# Designing a minibinder against a Leeuwenhoekiella DUF1569 protein

The target was a DUF1569 domain-containing protein from Leeuwenhoekiella, or possibly one domain of it.

Target sequence: MQSLFDQKAYNEIQQRVADLKQETTPLWGKMNAGQMLKHCQRPLEIAVYDKDFGLKSNFLIRAFFKKSMYNDRPFMKNMPTPKAFKITETVDFKHERDNLLKLIDAFYNLRDKEDWVPHPVFGKLTTEQWGKMQYKHLNHHLNQFKV

Starting binder, 68 residues: DKFLSEDQKEQAREFLRFMARYDKKAARFYKRLERNLDNITVTQLISALRRQFKKSGLGFGYFGFHYQ

The site on the target included a hydrophobic helical stretch (Phe59, Leu60, Ile61, Phe64 and Phe65) and a loop running through Arg73, Met76, Met79 and Pro80. The binder met it with helices 1 and 3 and a C-terminal loop. Every structure and outcome here was a computed view of the interface, not a laboratory measurement.

## Design 1: Lys46, Ile49 and Glu60

The binder received lysine in place of Ile46, isoleucine in place of Leu49 and glutamate in place of Phe60. On helix 3, Ile46 had touched target Phe64, and Leu49 target Leu60 and Phe64. In the loop, Phe60 had made a backbone hydrogen bond to target Arg73.

Prediction placed this design above the starting binder, and it became the running best, with all three mutations carried forward. Lys46 lay against target Phe59 and Phe64, Ile49 kept leucine's partners, and Glu60 only grazed Arg73. Lysine's long aliphatic stem may have covered more aromatic surface, but no mutation was tested alone.

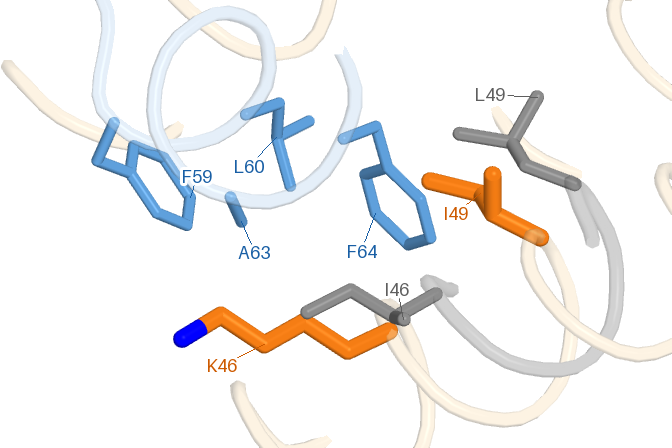
Lys46 and Ile49 near target Phe59, Leu60 and Phe64, with old side chains gray, new ones orange and target residues blue. Throughout, dashed lines are the polar contacts of just the one model drawn; the discussion ignores those that don't recur across predictions.

## Design 2: Arg62 and Val63

The loop took arginine in place of Tyr62 and valine in place of Phe63. Tyr62 had rested on target Met76, while Phe63 had touched target Phe65 and Met79 and made a backbone hydrogen bond to Ser68.

The predicted effect on binding was neutral, and the running best stood. Arg62 lay against the like-charged target Arg73, and Val63 kept only target Phe65. Binder Tyr67 reached target Val121, perhaps offsetting the losses.

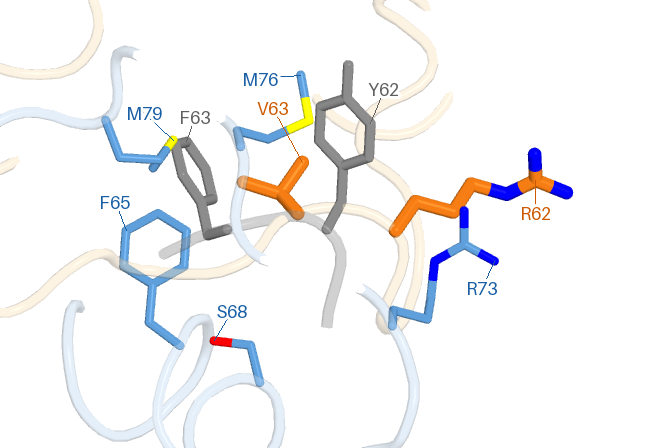
Arg62 and Val63 with target Phe65, Arg73, Met76 and Met79.

## Design 3: Val11, Leu53 and Phe67

This design had valine in place of Gln11, leucine in place of Phe53 and phenylalanine in place of Tyr67. Gln11, on helix 1, had hydrogen-bonded to target Asn58 and Phe59. Phe53, on helix 3, had covered target Phe64 and Phe65, and the loop's Tyr67 had touched target His137.

The variant looked like a far worse binder than the running best in the model, and was dropped. Val11 lost the hydrogen bonds, and Leu53 lost target Phe65. These losses may have outweighed Phe67's new contacts with target His39, Pro82, Phe85 and Phe122.

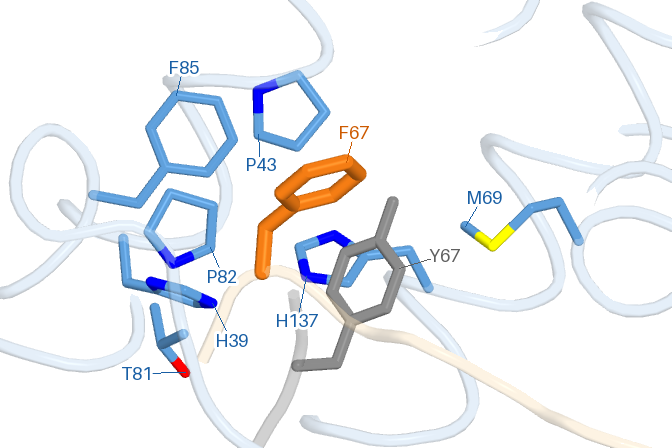
Phe67 with target His39, Pro82, Phe85 and His137.

## Design 4: Met11 and Tyr61

Next came methionine in place of Gln11 and tyrosine in place of Gly61. Gln11 had bonded to target Asn58 and Phe59, while the loop's Gly61 had skimmed target Ser68, Asn71 and Arg73.

Predicted affinity showed no departure from the running best, which was retained. The binder shifted, with Met11 keeping the backbone bond to Asn58 and Tyr61 lying on target Arg73 and Met76. Glutamine's side-chain bond to Phe59 therefore seemed dispensable, at least alongside Tyr61.

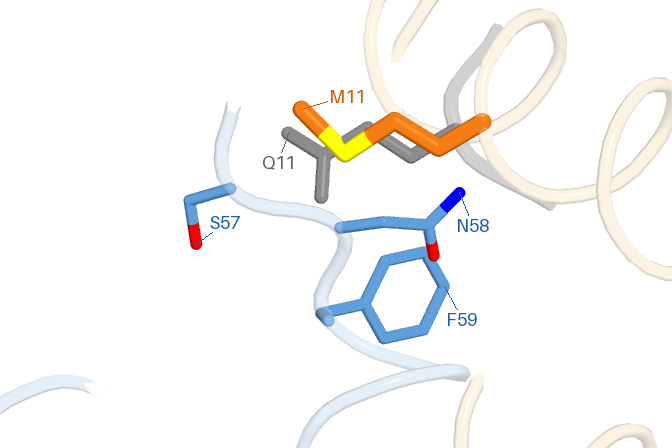
Met11 beside target Ser57, Asn58 and Phe59.

## Design 5: Tyr14 and Ser22

Helix 1 received tyrosine in place of Glu14, which had brushed target Asn58, and serine in place of Tyr22, which had touched target Met79.

The model ranked the pair level with the running best, so neither was kept. Tyr14 reached target Ile61, while Ser22 made no lasting contact. One aromatic contact may simply have compensated for another.

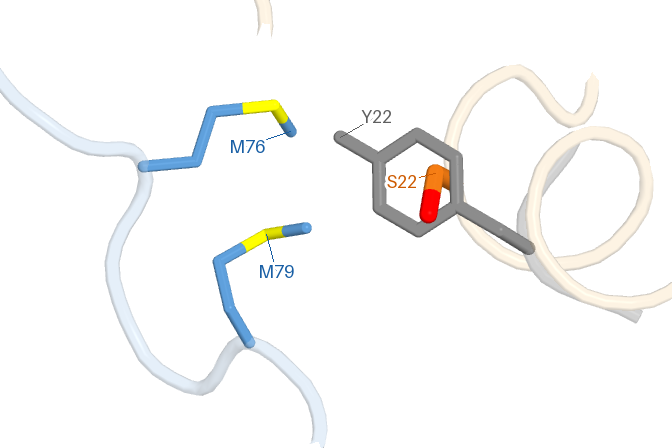
Ser22 with target Met76 and Met79.

## Design 6: Ala8 and Val45

The mutations were alanine in place of Gln8 on helix 1 and valine in place of Leu45 on helix 3. The old residues had touched target Phe59 and Leu60, respectively.

Their computed effect on binding was neutral, leaving the running best unchanged. The binder moved, and both smaller side chains met target Phe59, suggesting that these positions did not need their bulk.

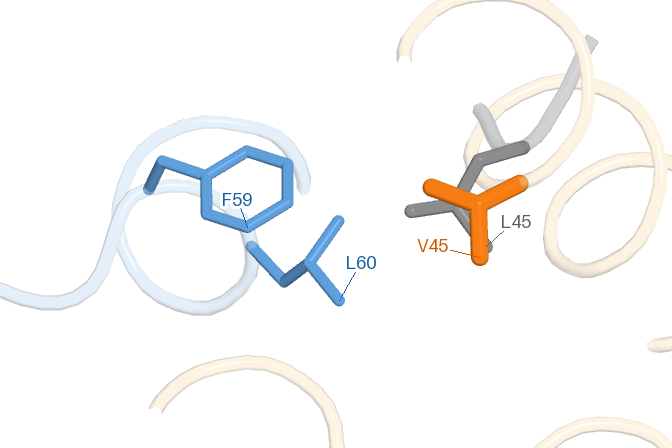
Val45 near target Phe59 and Leu60.

## Design 7: Tyr45, Lys60 and His63

This design carried tyrosine in place of Leu45, lysine in place of Glu60 and histidine in place of Phe63. Leu45 had touched target Leu60, Glu60 had grazed target Arg73, and Phe63 had engaged target Phe65, Ser68 and Met79.

The variant was predicted to bind far worse than the running best and was discarded. Tyr45 still met Leu60, Lys60 had no stable partner, and His63 exchanged phenylalanine's contacts for target Met76. A polar ring may have suited that greasy patch poorly, although added positive charge near Arg73 or the bulk of Tyr45 could also have contributed.

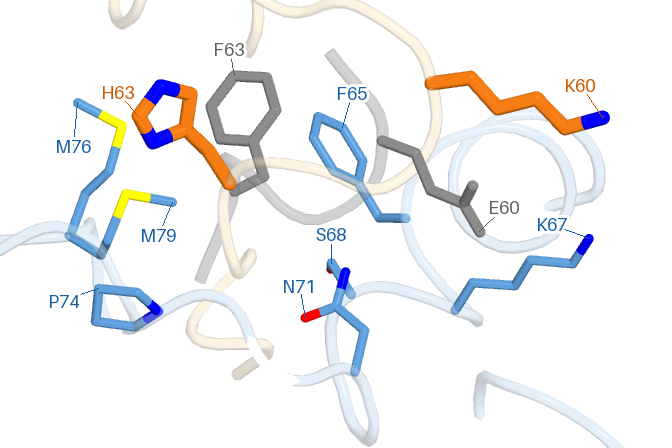
Lys60 and His63 with target Phe65, Ser68, Met76 and Met79.

## Design 8: Ala64 and Gly66

The loop received alanine in place of Gly64 and glycine in place of His66. Gly64 had skimmed target Phe75, Met76 and Met79, and His66 target Pro80 and Thr81.

Modelled affinity matched the running best, which stayed. Ala64 set its methyl group against Phe75, while Gly66 made only glancing contacts. Neither position appeared to bear much load.

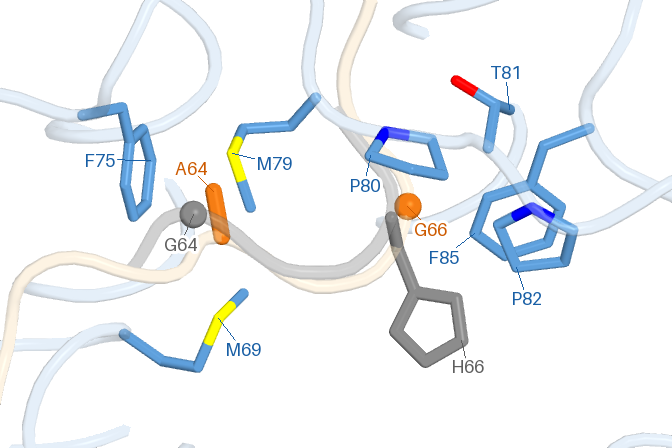
Ala64 and Gly66 with target Phe75, Pro80 and Thr81.

## Design 9: Glu8, Val63 and Tyr65

Here the binder had glutamate in place of Gln8, valine in place of Phe63 and tyrosine in place of Phe65. Gln8 had touched target Phe59, Phe63 target Phe65, Ser68 and Met79, and the binder's own Phe65 target Ile61 and Phe65.

Prediction put this design level with the running best, and it was set aside. Glu8 stayed on Phe59, Val63 lost Met79 but kept the Ser68 bond, and Tyr65 added target Phe122. As in design 2, a smaller hydrophobic residue seemed adequate at position 63.

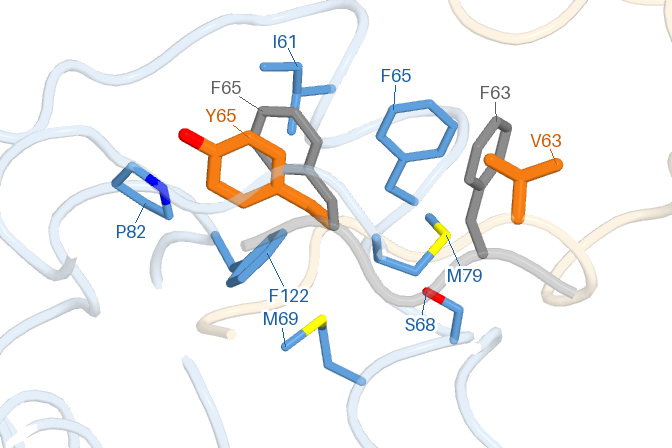
Val63 and Tyr65 with target Ile61, Phe65, Ser68 and Phe122.

## Design 10: Leu62, Val65 and Phe68

The loop took leucine in place of Tyr62, valine in place of Phe65 and phenylalanine in place of Gln68. Tyr62 had touched target Met76, binder Phe65 target Ile61 and Phe65, and Gln68 had hydrogen-bonded to target Thr81.

The expected effect on binding was neutral, so nothing was carried forward. Leu62 made only faint contact, Val65 met target Phe65, Ser68 and Met79, and Phe68 lay among target Pro43, Met69, Phe85 and His137. Gains at the terminus may have balanced losses earlier in the loop.

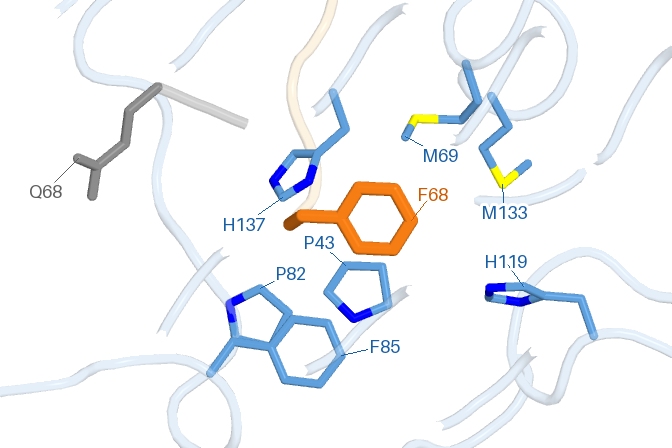
Phe68 with target Pro43, Met69, Phe85 and His137, with the old binder laid onto the new pose.

## Design 11: Phe4 and Leu65

The mutations were phenylalanine in place of Leu4, which had grazed target Phe59 from the N-terminal loop, and leucine in place of Phe65, which had touched target Ile61 and Phe65.

The variant looked neither better nor worse in the model, and the running best remained. Phe4 settled on Phe59, while Leu65 had no consistent partner. With design 10, this suggested that binder position 65 did not require a ring.

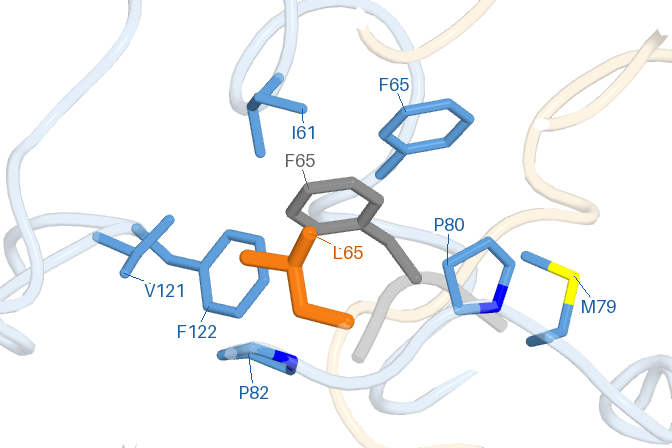
Leu65 with target Ile61, Phe65 and Phe122.

## Design 12: Met49, Glu53 and Ala64

This design had methionine in place of Ile49, glutamate in place of Phe53 and alanine in place of Gly64. Ile49 had touched target Leu60 and Phe64, Phe53 target Phe64 and Phe65, and Gly64 had skimmed the target loop around Met76.

Predicted affinity declined from the running best, and the design was dropped. Met49 lost Leu60, Glu53 scarcely reached Phe64, and Ala64 again met target Phe75. Since Ala64 had been tolerated in design 8, the helix 3 mutations were likelier causes. A carboxylate is a poor partner for aromatic faces.

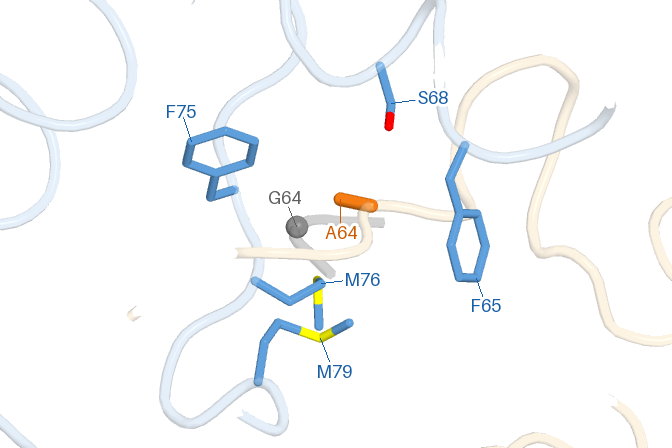
Ala64 with target Phe75, Met76 and Met79.

## Design 13: Tyr15, His18 and Leu64

The binder received tyrosine in place of Phe15, histidine in place of Phe18 and leucine in place of Gly64. On helix 1, Phe15 had touched target Leu60, Ile61, Phe64 and Phe65, and Phe18 target Phe65, Met79 and Pro80. Gly64 had made only light contact.

The model placed this design below the running best, which was retained. Tyr15 kept its partners, His18 disengaged, and Leu64 met Pro80. The binder shifted, and Phe63 lost its bond to target Ser68. Added polarity on helix 1 or crowding in the loop could have been responsible.

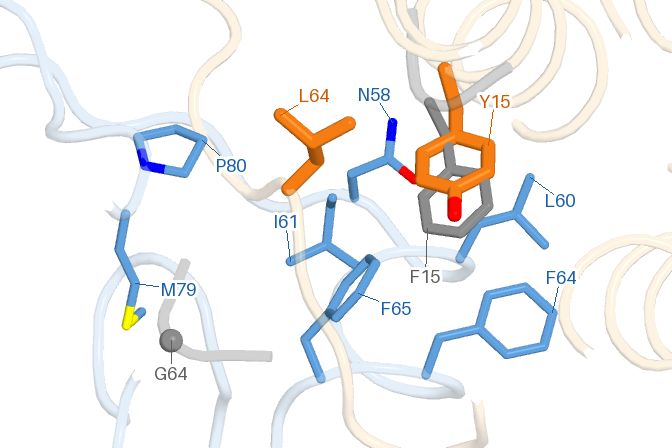
Tyr15 and Leu64 with target Leu60, Ile61, Phe64, Phe65 and Pro80.

## Design 14: Met14, Val45 and Asn60

Next came methionine in place of Glu14, valine in place of Leu45 and asparagine in place of Glu60. The glutamates had brushed target Asn58 and Arg73, respectively, and Leu45 had touched target Leu60.

The predicted effect on binding was neutral, and the running best stood. Met14 remained peripheral, Val45 again met target Phe59, and Asn60 made no lasting contact. Negative charge at position 60 thus seemed unnecessary.

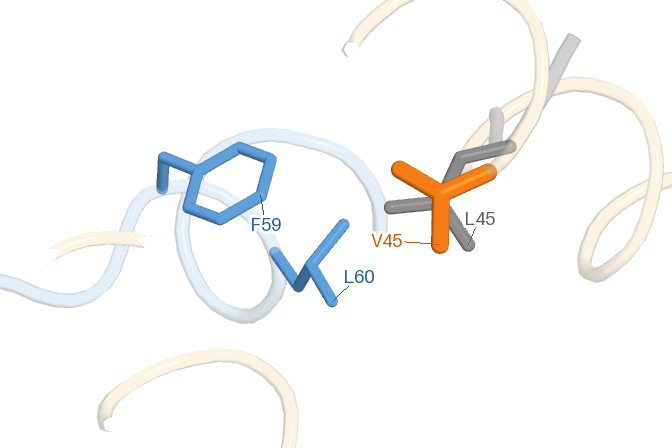
Val45 beside target Phe59 and Leu60.

## Design 15: Asp59 and Arg62

The loop took aspartate in place of Gly59, which had lacked a stable partner, and arginine in place of Tyr62, which had rested on target Met76.

The variant looked like a better binder in the prediction and became the running best, keeping both mutations. Asp59 formed a salt bridge with target Arg73. Arg62 lay along target Arg73 to Met76, hydrogen-bonding to the backbone of Pro74, Phe75 and Met76. Arg62 had brought no gain alongside Val63 in design 2. Here aspartate may have eased the repulsion between the arginines, or the retained Phe63 may have steadied the loop.

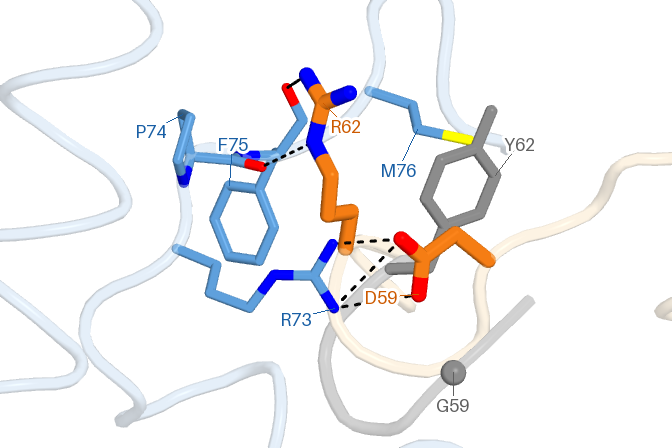
Asp59 and Arg62 with target Arg73, Pro74, Phe75 and Met76.

## Design 16: Pro60 and Tyr65

This design had proline in place of Glu60 and tyrosine in place of Phe65. In the new running best, Glu60 had touched target Phe65, and binder Phe65 had touched target Ile61, Phe65, Val121 and Phe122.

Computed affinity showed no departure from the running best, and neither mutation was kept. Both new residues preserved those contacts, which probably explained the tie. Arg62 lost its bond to target Phe75 but also its close like-charge approach to Arg73.

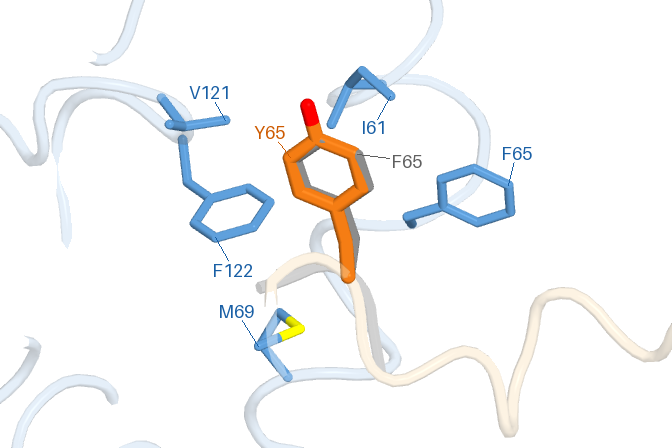
Tyr65 with target Ile61, Phe65, Val121 and Phe122.

## The resulting binder

Design 15 was the best overall, carrying Lys46, Ile49, Asp59, Glu60 and Arg62. It was predicted to bind far better than the starting design, with a confidently modelled interface.

Final sequence: DKFLSEDQKEQAREFLRFMARYDKKAARFYKRLERNLDNITVTQLKSAIRRQFKKSGLDEGRFGFHYQ

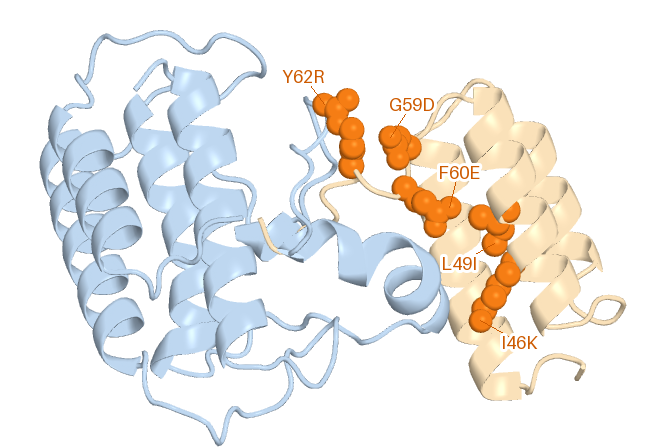
The final complex, with the target pale blue, the binder pale orange and side chains that differ from the start as orange spheres.

## What this target wanted from a binder

The predictions favored hydrophobic cover for the target's helical stretch, supplied by binder Phe15, Ile49, Phe53 and the stem of Lys46, with Gln11 bonding to target Asn58 and Phe59. Against the target loop, they favored binder Phe18 on Pro80, a hydrophobic residue at 63, and Asp59 together with Arg62, pairing with Arg73 and the adjoining backbone. Binder positions 8, 14 and 65 tolerated varied side chains.

The predictions disfavored designs that replaced binder Phe53, put histidine at 18 or 63, or carried Val11, Tyr45, Lys60 or Leu64. Because these mutations came in groups, each remained a suspect rather than an established cause.